# A minibinder against an isochorismatase

The target, an isochorismatase from Actinomycetota: MLPNNDERMSDWSDATALVIIDVQKGFDDTEYWGGRNNPNCEENIGLLLEAWREQEWPIIFVRHDSTGERSPLRPGLPGNEFKDVITGDPDLLVVKSVHSALYGDPDMVKWMASHQIRSIAICGIQTNMCCETTARMASDQGLDVMFIIDATHTFDLKASDGTVLLARQLARTTEMNLAAEFCQIIRTAELVN

The starting binder: KTEEEKHKIRVSRSLRLLKNSFREIIYILKDMDVGDEEDIKELEERYEEFDRLAKRFIEILKE

Structure prediction before any mutation:
Amino acid sequence: MLPNNDERMSDWSDATALVIIDVQKGFDDTEYWGGRNNPNCEENIGLLLEAWREQEWPIIFVRHDSTGERSPLRPGLPGNEFKDVITGDPDLLVVKSVHSALYGDPDMVKWMASHQIRSIAICGIQTNMCCETTARMASDQGLDVMFIIDATHTFDLKASDGTVLLARQLARTTEMNLAAEFCQIIRTAELVN
Amino acid sequence: KTEEEKHKIRVSRSLRLLKNSFREIIYILKDMDVGDEEDIKELEERYEEFDRLAKRFIEILKE
């Protein structure tokens, strides 16, 4: 027997789901990850979460359960826990061990379809990894995607030749690529003001 | 929510957005190596002063 839908708070057919990707304590391990960009990422996510709760629009938390041998994001480690800014209960919790949240469990696209949700706004960690992979895949599946660039962050990457690309440079590249073909790029203030 | 509560939320949100913009500007200037070291330190001191007051008023607005 399914719950009575009249007891749901809002009709979500015009709503955008806030998808908060992998905002977990293990990303604070600077020895493991290196330098990061965007010192405002977590505070911006807090503002978004507050705004979404005021609007009573759908909120999806995504938790990454890493299988990496030395990853601080492995289940059972303190790093697997959500950061403190991630407060309250989501409307859906998705767990994944791969990059795209769309391959997580439960199937968020099916869940969104059952609630007539066709728009998502992505924030979280890392800009150019799970966030970008999810954004590209969601766009290809026909969802309307907003990528909240200043509510994401990433880390410096070192190439095999020793060259380092800074987190800021990687994030800018993601922003440009996503804006060209996949997503609306948007900033936190545009959504909470 | 009452009109008073809505105003308190708006002020609190505005303080947080301004604080974040201030911090972002400093981050960008340092990353681009723009400005001399003394000017950057001055901005950082002003940010810390603003941050302390912003946090104080955010708490006051919660009662």
């Amino acid at each position: 027997m399914l719950p009575n839908n009249d007891e749901r708070m809002s009709d979500w057919s015009d709503a955008t789901a806030l998808v908060i990707i992998d905002v977990q304590k293990g990303f604070d391990d600077t020895e493991y990850w290196g330098g990061r960009n965007n010192p405002n990422c977590e505070e911006n996510i807090g503002l978004l979460l507050e705004a979404w709760r005021e609007q009573e629009w759908p909120i999806i938390f995504v938790r990454h359960d890493s299988t990496g041998e030395r990853s601080p994001l492995r289940p059972g480690l303190p790093g697997n826990e959500f950061k403190d800014v991630i407060t309250g209960d989501p409307d859906l919790l998705v767990v994944k061990s791969v990059h795209s949240a769309l391959y997580g469990d439960p199937d968020m696209v099916k869940w969104m379809a059952s609630h007539q949700i066709r728009s998502i706004a992505i924030c979280g960690i890392q800009t150019n990894m799970c966030c970008e992979t999810t954004a590209r895949m969601a766009s290809d599946q026909g969802l309307d995607v907003m990528f909240i660039i200043d509510a994401t962050h990433t880390f410096d990457l070192k190439a095999s030749d020793g060259t380092v690309l800074l987190a800021r440079q990687l994030a800018r590249t993601t922003e440009m690529n996503l804006a060209a073909e996949f997503c609306q790029i948007i900033r936190t203030a545009e959504l909470v003001n | 929510k009452t009109e008073e509560e809505k105003h308190k939320i708006r002020v609190s949100r505005s303080l947080r957005l301004l604080k974040n913009s201030f911090r972002e500007i400093i981050y960008i200037l340092k990353d681009m190596d723009v400005g001399d070291e003394e000017d950057i330190k001055e901005l950082e001191e002003r940010y810390e002063e603003f941050d302390r007051l912003a946090k104080r008023f955010i708490e006051i607005l919660k009662e």

The binder's first helix lies across a site running from the target's E54 and E50, past hydrophobic L47, A189 and V192, to a loop bearing N37 and P39, with R187 and R168 nearby. Every structure and binding outcome here is a computer prediction, not a measurement. Each round alters the working design, the best so far. Changed positions are the binder's, and the residues they touch are the target's.

## Along the first helix

R16 rests on L47 and forms a salt bridge with E50. Is R to I at position 16 a predicted upgrade? No, it's a downgrade. The variant finds no reliable pose, perhaps because isoleucine keeps the hydrophobic character but cannot pair with E50.

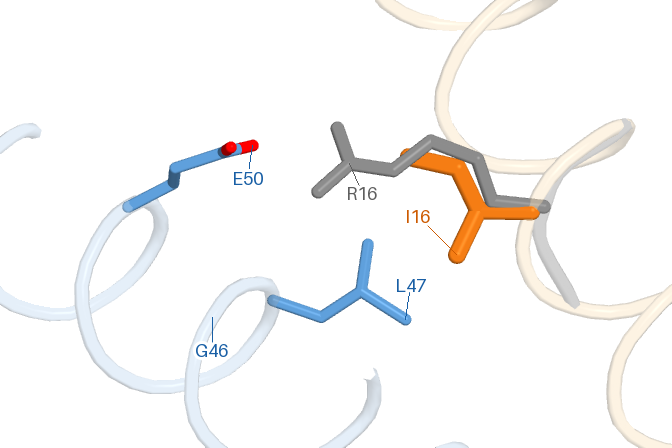
R to I at position 16, overlaid on the earlier pose near L47 and E50, with the old side chain gray, the new orange and target residues blue. Each close-up shows one of several predicted models, with close polar atoms joined by dashes; the text counts only contacts that most of the models share.

Y27 lies against N37 and P39. If we change Y to F at position 27, do we lose predicted affinity? No, it is kept. Phenylalanine touches the same residues, suggesting that the ring matters more than the hydroxyl.

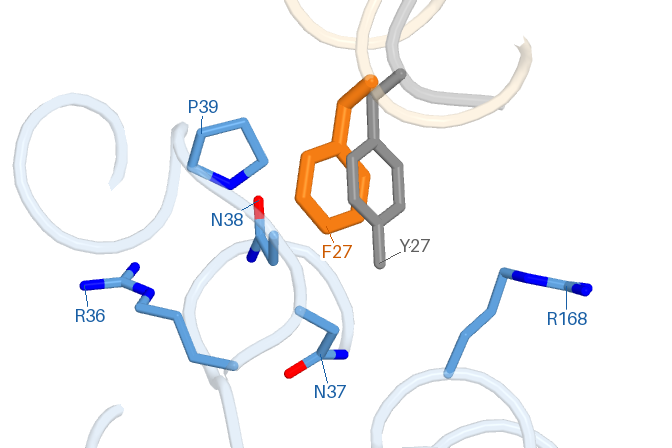
Y to F at position 27, near the target's N37 and P39.

R13 pairs with E54 and hydrogen-bonds to the V192 backbone, while R16 holds L47 and E50, and Y27 the loop. Good or bad for modelled binding: R to I at positions 13 and 16, with Y to N at 27? Very bad. No dependable pose emerges. Losing salt bridges and a ring together may be too much, though their shares cannot be separated.

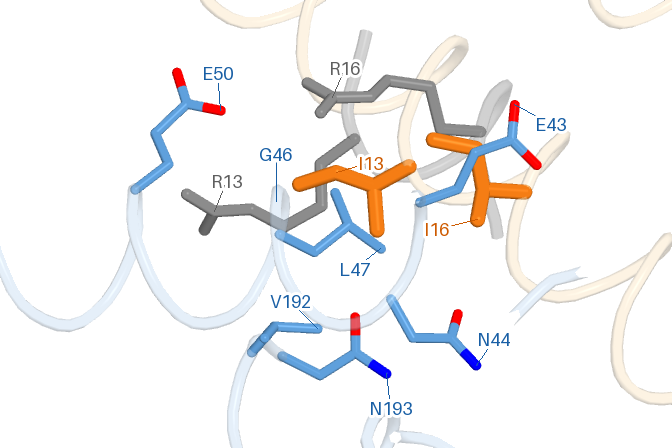
R to I at positions 13 and 16, near the target's L47, E50 and V192.

L17 nestles among L47, A189 and V192. Does L to F at position 17 improve predicted binding? No, it's a regression. The pose becomes uncertain, possibly because a rigid ring is too bulky for this patch.

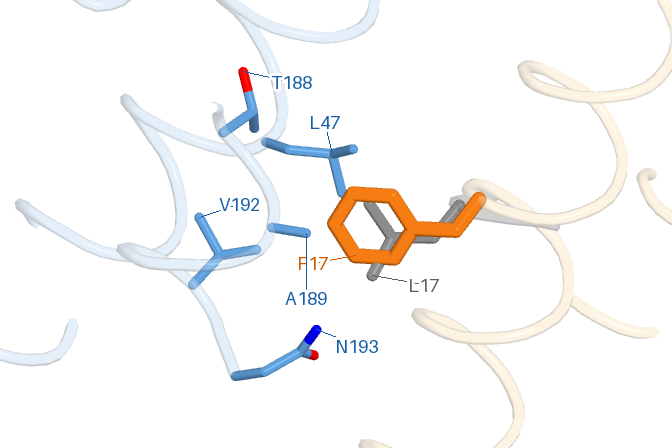
L to F at position 17, near the target's L47, A189 and V192.

K19 and R23 pair with E43, R23 also touches P39 and N40, and Y27 covers N37 and P39. Do K to W at position 19, R to Y at 23 and Y to S at 27 help or harm predicted binding? They harm it greatly. No convincing pose remains, and lost charges, added bulk or the missing ring at 27 could each contribute.

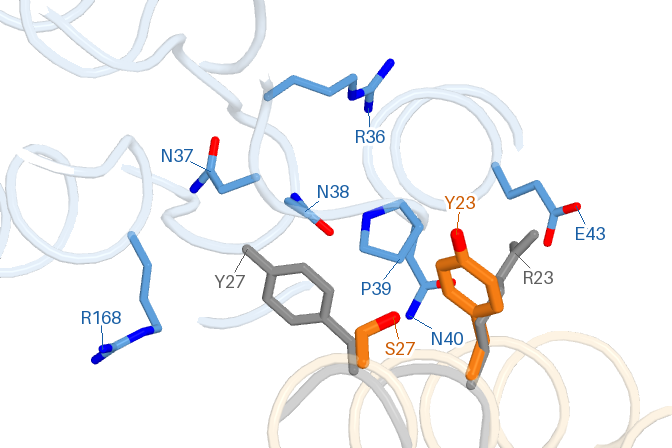
R to Y at position 23 and Y to S at 27, overlaid on the earlier pose near the target's P39 and E43.

N20 hydrogen-bonds with N40 and N44, E24 pairs with R187, and D31 with R168. With N to D at position 20, E to I at 24 and D to E at 31, is the binder predicted to be stronger or weaker? Much weaker. Its placement is unresolved. An aspartate near E43 may be repelled, but no change is isolated here.

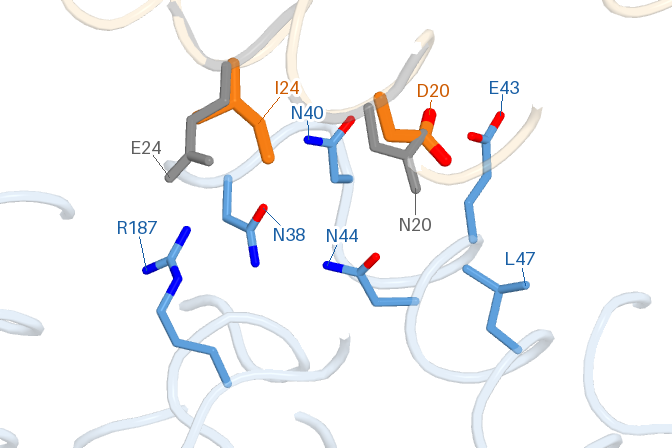
N to D at position 20 and E to I at 24, overlaid on the earlier pose near the target's N40, E43 and R187.

Consider N20 alone, with its contacts to N40 and N44. Is N to L at position 20 a predicted upgrade? Yes, it is, and it joins the working design. Leucine gives up the N44 hydrogen bond, keeps the backbone bond to N40, and packs against N40 and E43. Covering the carbon portions of these polar residues seems worth more than the lost bond.

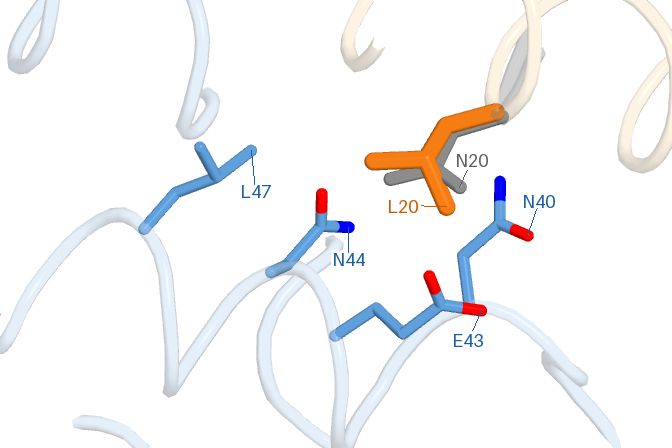
N to L at position 20, near the target's N40, E43 and N44.

## The flanks and the second helix

K30 has no lasting contact with the target. If we change K to E at position 30, do we lose predicted affinity? No, we gain it, and the change is carried forward. E30 makes no steady contact either, but the binder's L17 now reaches N193 and its D39 pairs with R168, while its R46 approaches the like-charged R187. Its K1 and K19 lose their salt bridges, and R13 its bond to V192. Extra negative charge may favor a shift toward the target's arginines.

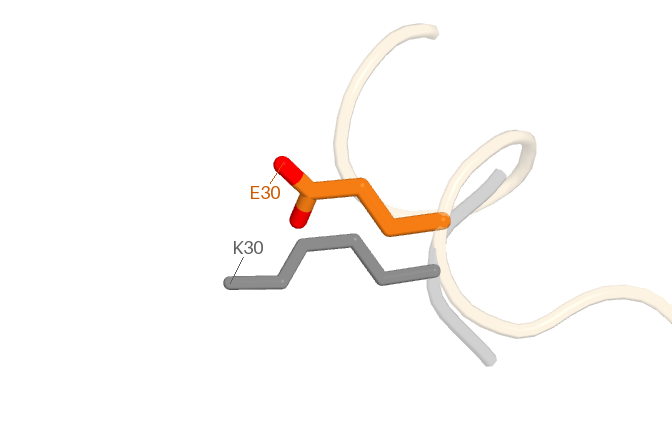
K to E at position 30, with no target residue close enough to draw.

L53, on the second helix, only grazes A189 and N193. Good or bad for modelled binding: L to K at position 53? Very bad. Lysine still brushes A189, but the binder's L17 loses L47 and N193. Leucine here probably supports that hydrophobic cluster in a way a charged side chain cannot.

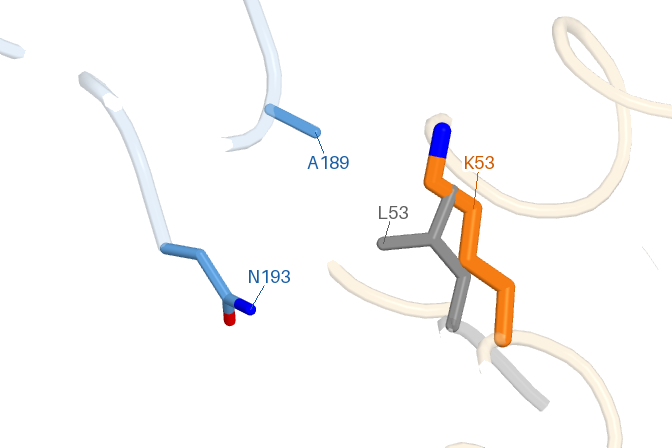
L to K at position 53, near the target's A189 and N193.

E24 pairs with R187, though it sits close to the like-charged D150. Does E to R at position 24 improve predicted binding? No, it's a large regression. Arginine merely skims N40, and a long, positive side chain is probably ill suited beside R187.

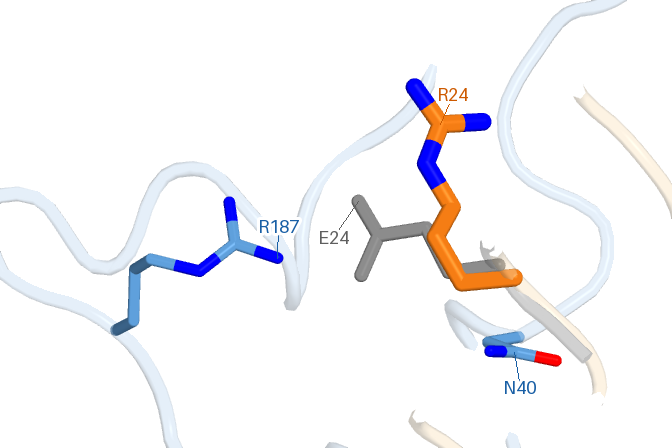
E to R at position 24, near the target's N40 and R187.

I9 makes only glancing contact with E54. Does I to L at position 9 help or harm predicted binding? Neither, really. Leucine has no steady partner, as suits a peripheral position.

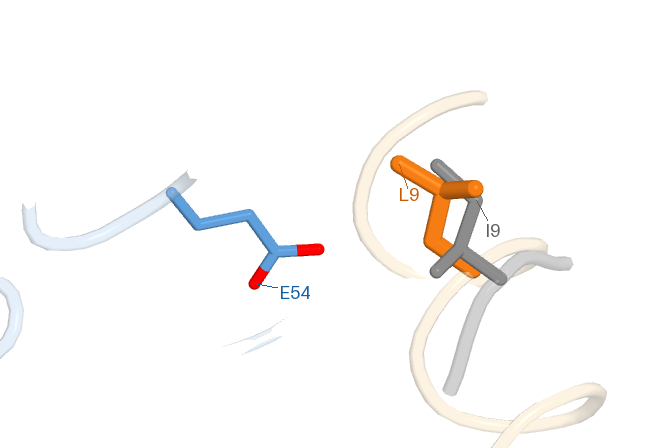
I to L at position 9, near the target's E54.

M32, in a binder loop, has no regular contact. Does M to G at position 32 make a stronger or weaker predicted binder? Neither, it is about on par. Glycine also stays clear, so the side chain seems dispensable.

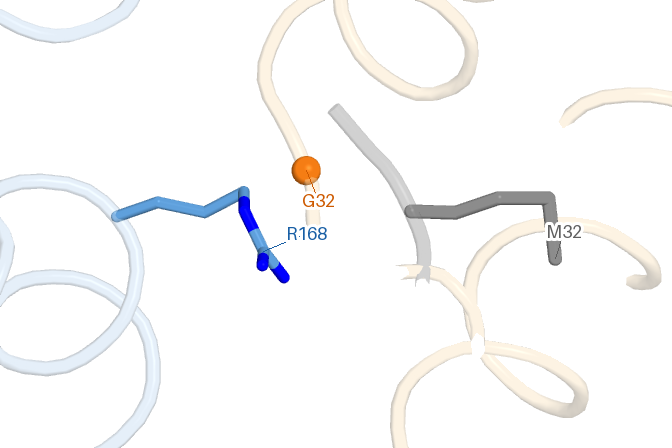
M to G at position 32, near the target's R168.

The binder's E38 has no steady partner, E49 packs and pairs with R187 near D150, and L53 grazes A189 and N193. Are E to L at position 38, E to D at 49 and L to H at 53 a predicted upgrade? No, a downgrade. L38 stays free, D49 keeps the salt bridge without the packing, and H53 only brushes A189. The binder's L17 again loses N193, which casts suspicion on position 53 without singling it out.

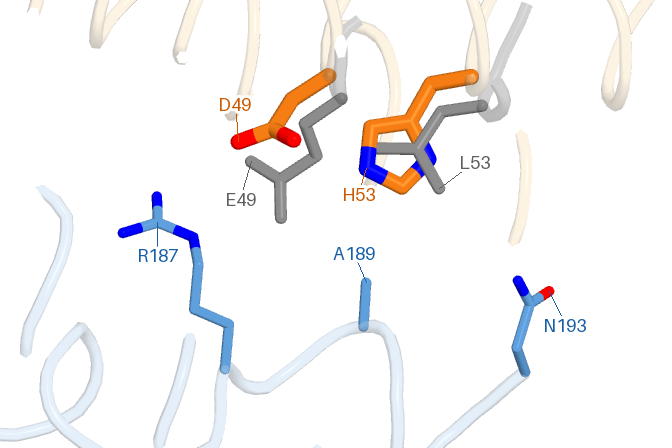
E to D at position 49 and L to H at 53, near the target's R187, A189 and N193.

## Facing N40 and the neighboring loop

R23 now holds just its salt bridge to E43. If we change R to K at position 23, do we lose predicted affinity? No, it holds about level. Lysine only lightly touches N40 and E43, so that bridge apparently adds little.

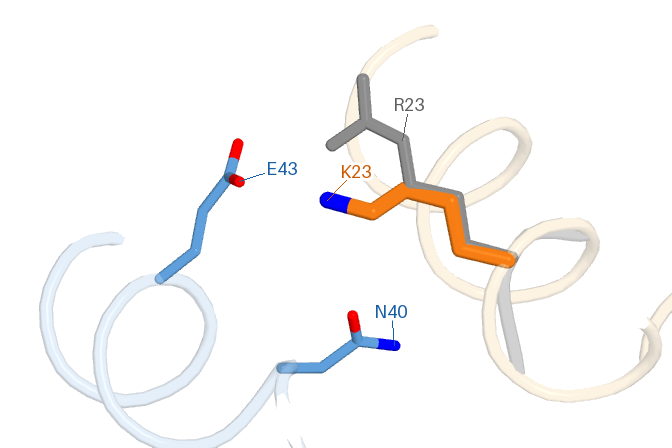
R to K at position 23, near the target's N40 and E43.

E24 still pairs with R187, close to D150. Good or bad for modelled binding: E to S at position 24? Neither. Serine hydrogen-bonds to N40, and the binder's D31 packs and pairs with R168. These gains, with relief from D150, may offset the lost bridge.

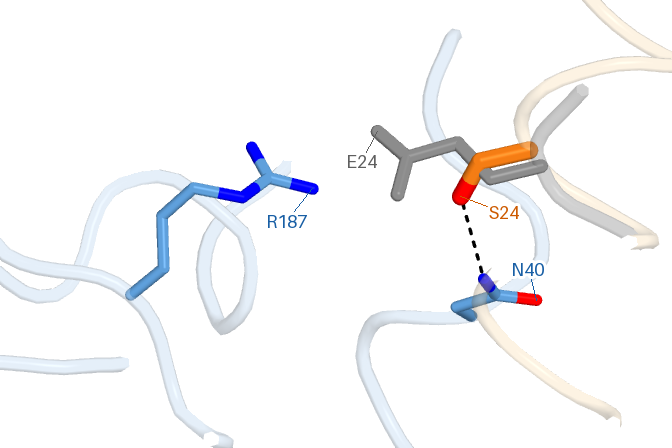
E to S at position 24, near the target's N40 and R187.

The working design keeps E24 and its bridge to R187. Does E to M at position 24 improve predicted binding? No, it's a large regression. Methionine presses on N38, P39 and N40. The binder's R13 and K19 regain earlier contacts and D31 packs on R168, but its L17 loses N193 and its D39 loses R168. Since serine is tolerated, bulk that shifts the binder is a likelier cause than lost charge alone.

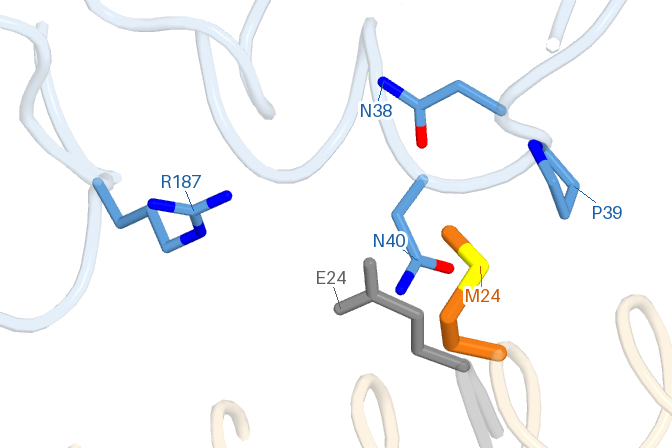
E to M at position 24, near the target's N38, P39, N40 and R187.

L20 packs against N40 and E43. Does L to R at position 20 help or harm predicted binding? It harms it badly. Arginine keeps its contacts with N40 but loses E43, despite their opposite charges, and the binder's E45 picks up a salt bridge with R172. The spot appears to prefer a compact, uncharged side chain.

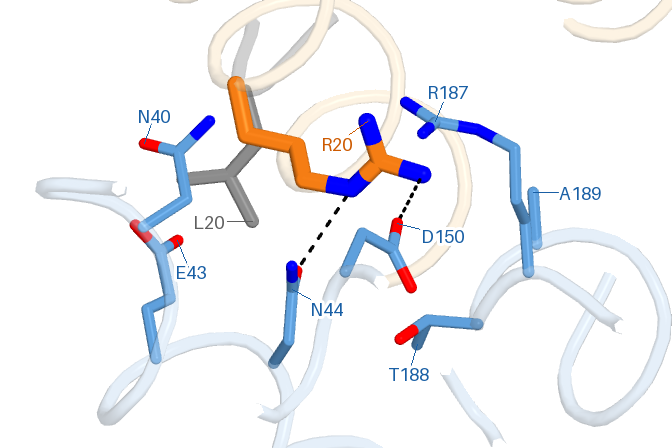
L to R at position 20, near the target's N40, E43 and R187.

R23 pairs with E43, Y27 now rests only on P39, and D31 hardly reaches R168. With R to K at position 23, Y to W at 27 and D to N at 31, is the binder predicted to be stronger or weaker? Stronger, and all three are kept. K23 brushes N40 and E43, W27 spans N37, P39 and R168, and N31 makes a backbone hydrogen bond with R168. Lysine alone was neutral, so the broader ring, the new bond or the combination probably explains the gain.

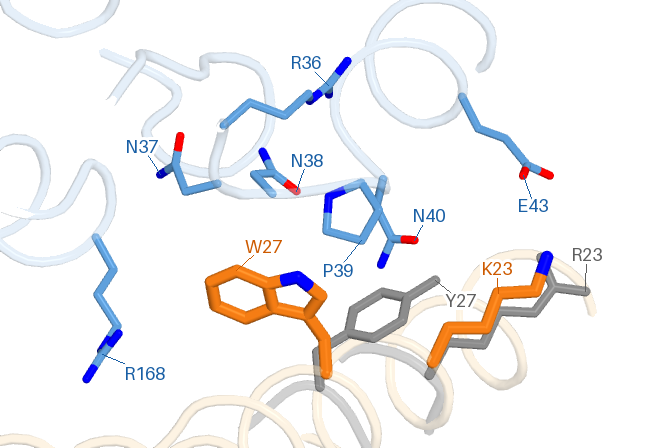
Y to W at position 27 and R to K at 23, near the target's N37, P39, E43 and R168.

## The whole interface

The best design carries L20, K23, W27, E30 and N31, has a confidently modelled interface, and is predicted to bind far better than the start.

Its sequence: KTEEEKHKIRVSRSLRLLKLSFKEIIWILENMDVGDEEDIKELEERYEEFDRLAKRFIEILKE

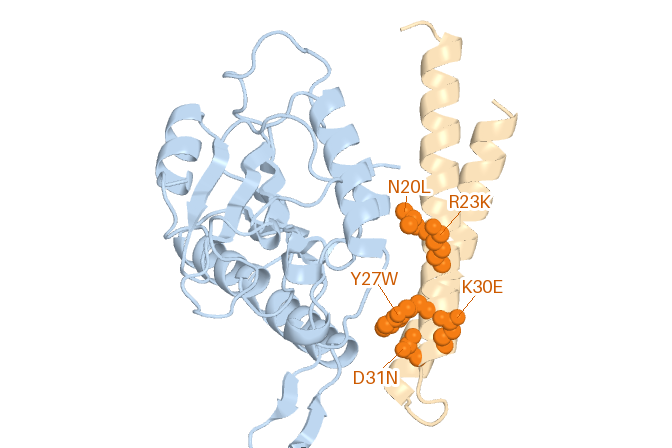
The final complex, with the target pale blue, the binder pale orange and side chains that differ from the start as orange spheres.

What does this target want? The predictions favor a hydrophobic center, with the binder's L17 on L47, A189 and V192, its L53 alongside, and its L20 against N40 and E43. At one end, they favor arginine at 16 facing E50, with the binder's R13 paired to E54. At the other, they favor an aromatic ring at 27 over P39, best as tryptophan accompanied by N31, and glutamate over lysine at 30. The binder's acidic E24, D39 and E49 meet the target's R187, R168 and R172.

Positions 9 and 32 tolerate the changes tried, 23 accepts lysine and 24 accepts serine. The predictions argue against isoleucine at 16, phenylalanine at 17, positive charge at 20 or 53, and arginine or methionine at 24.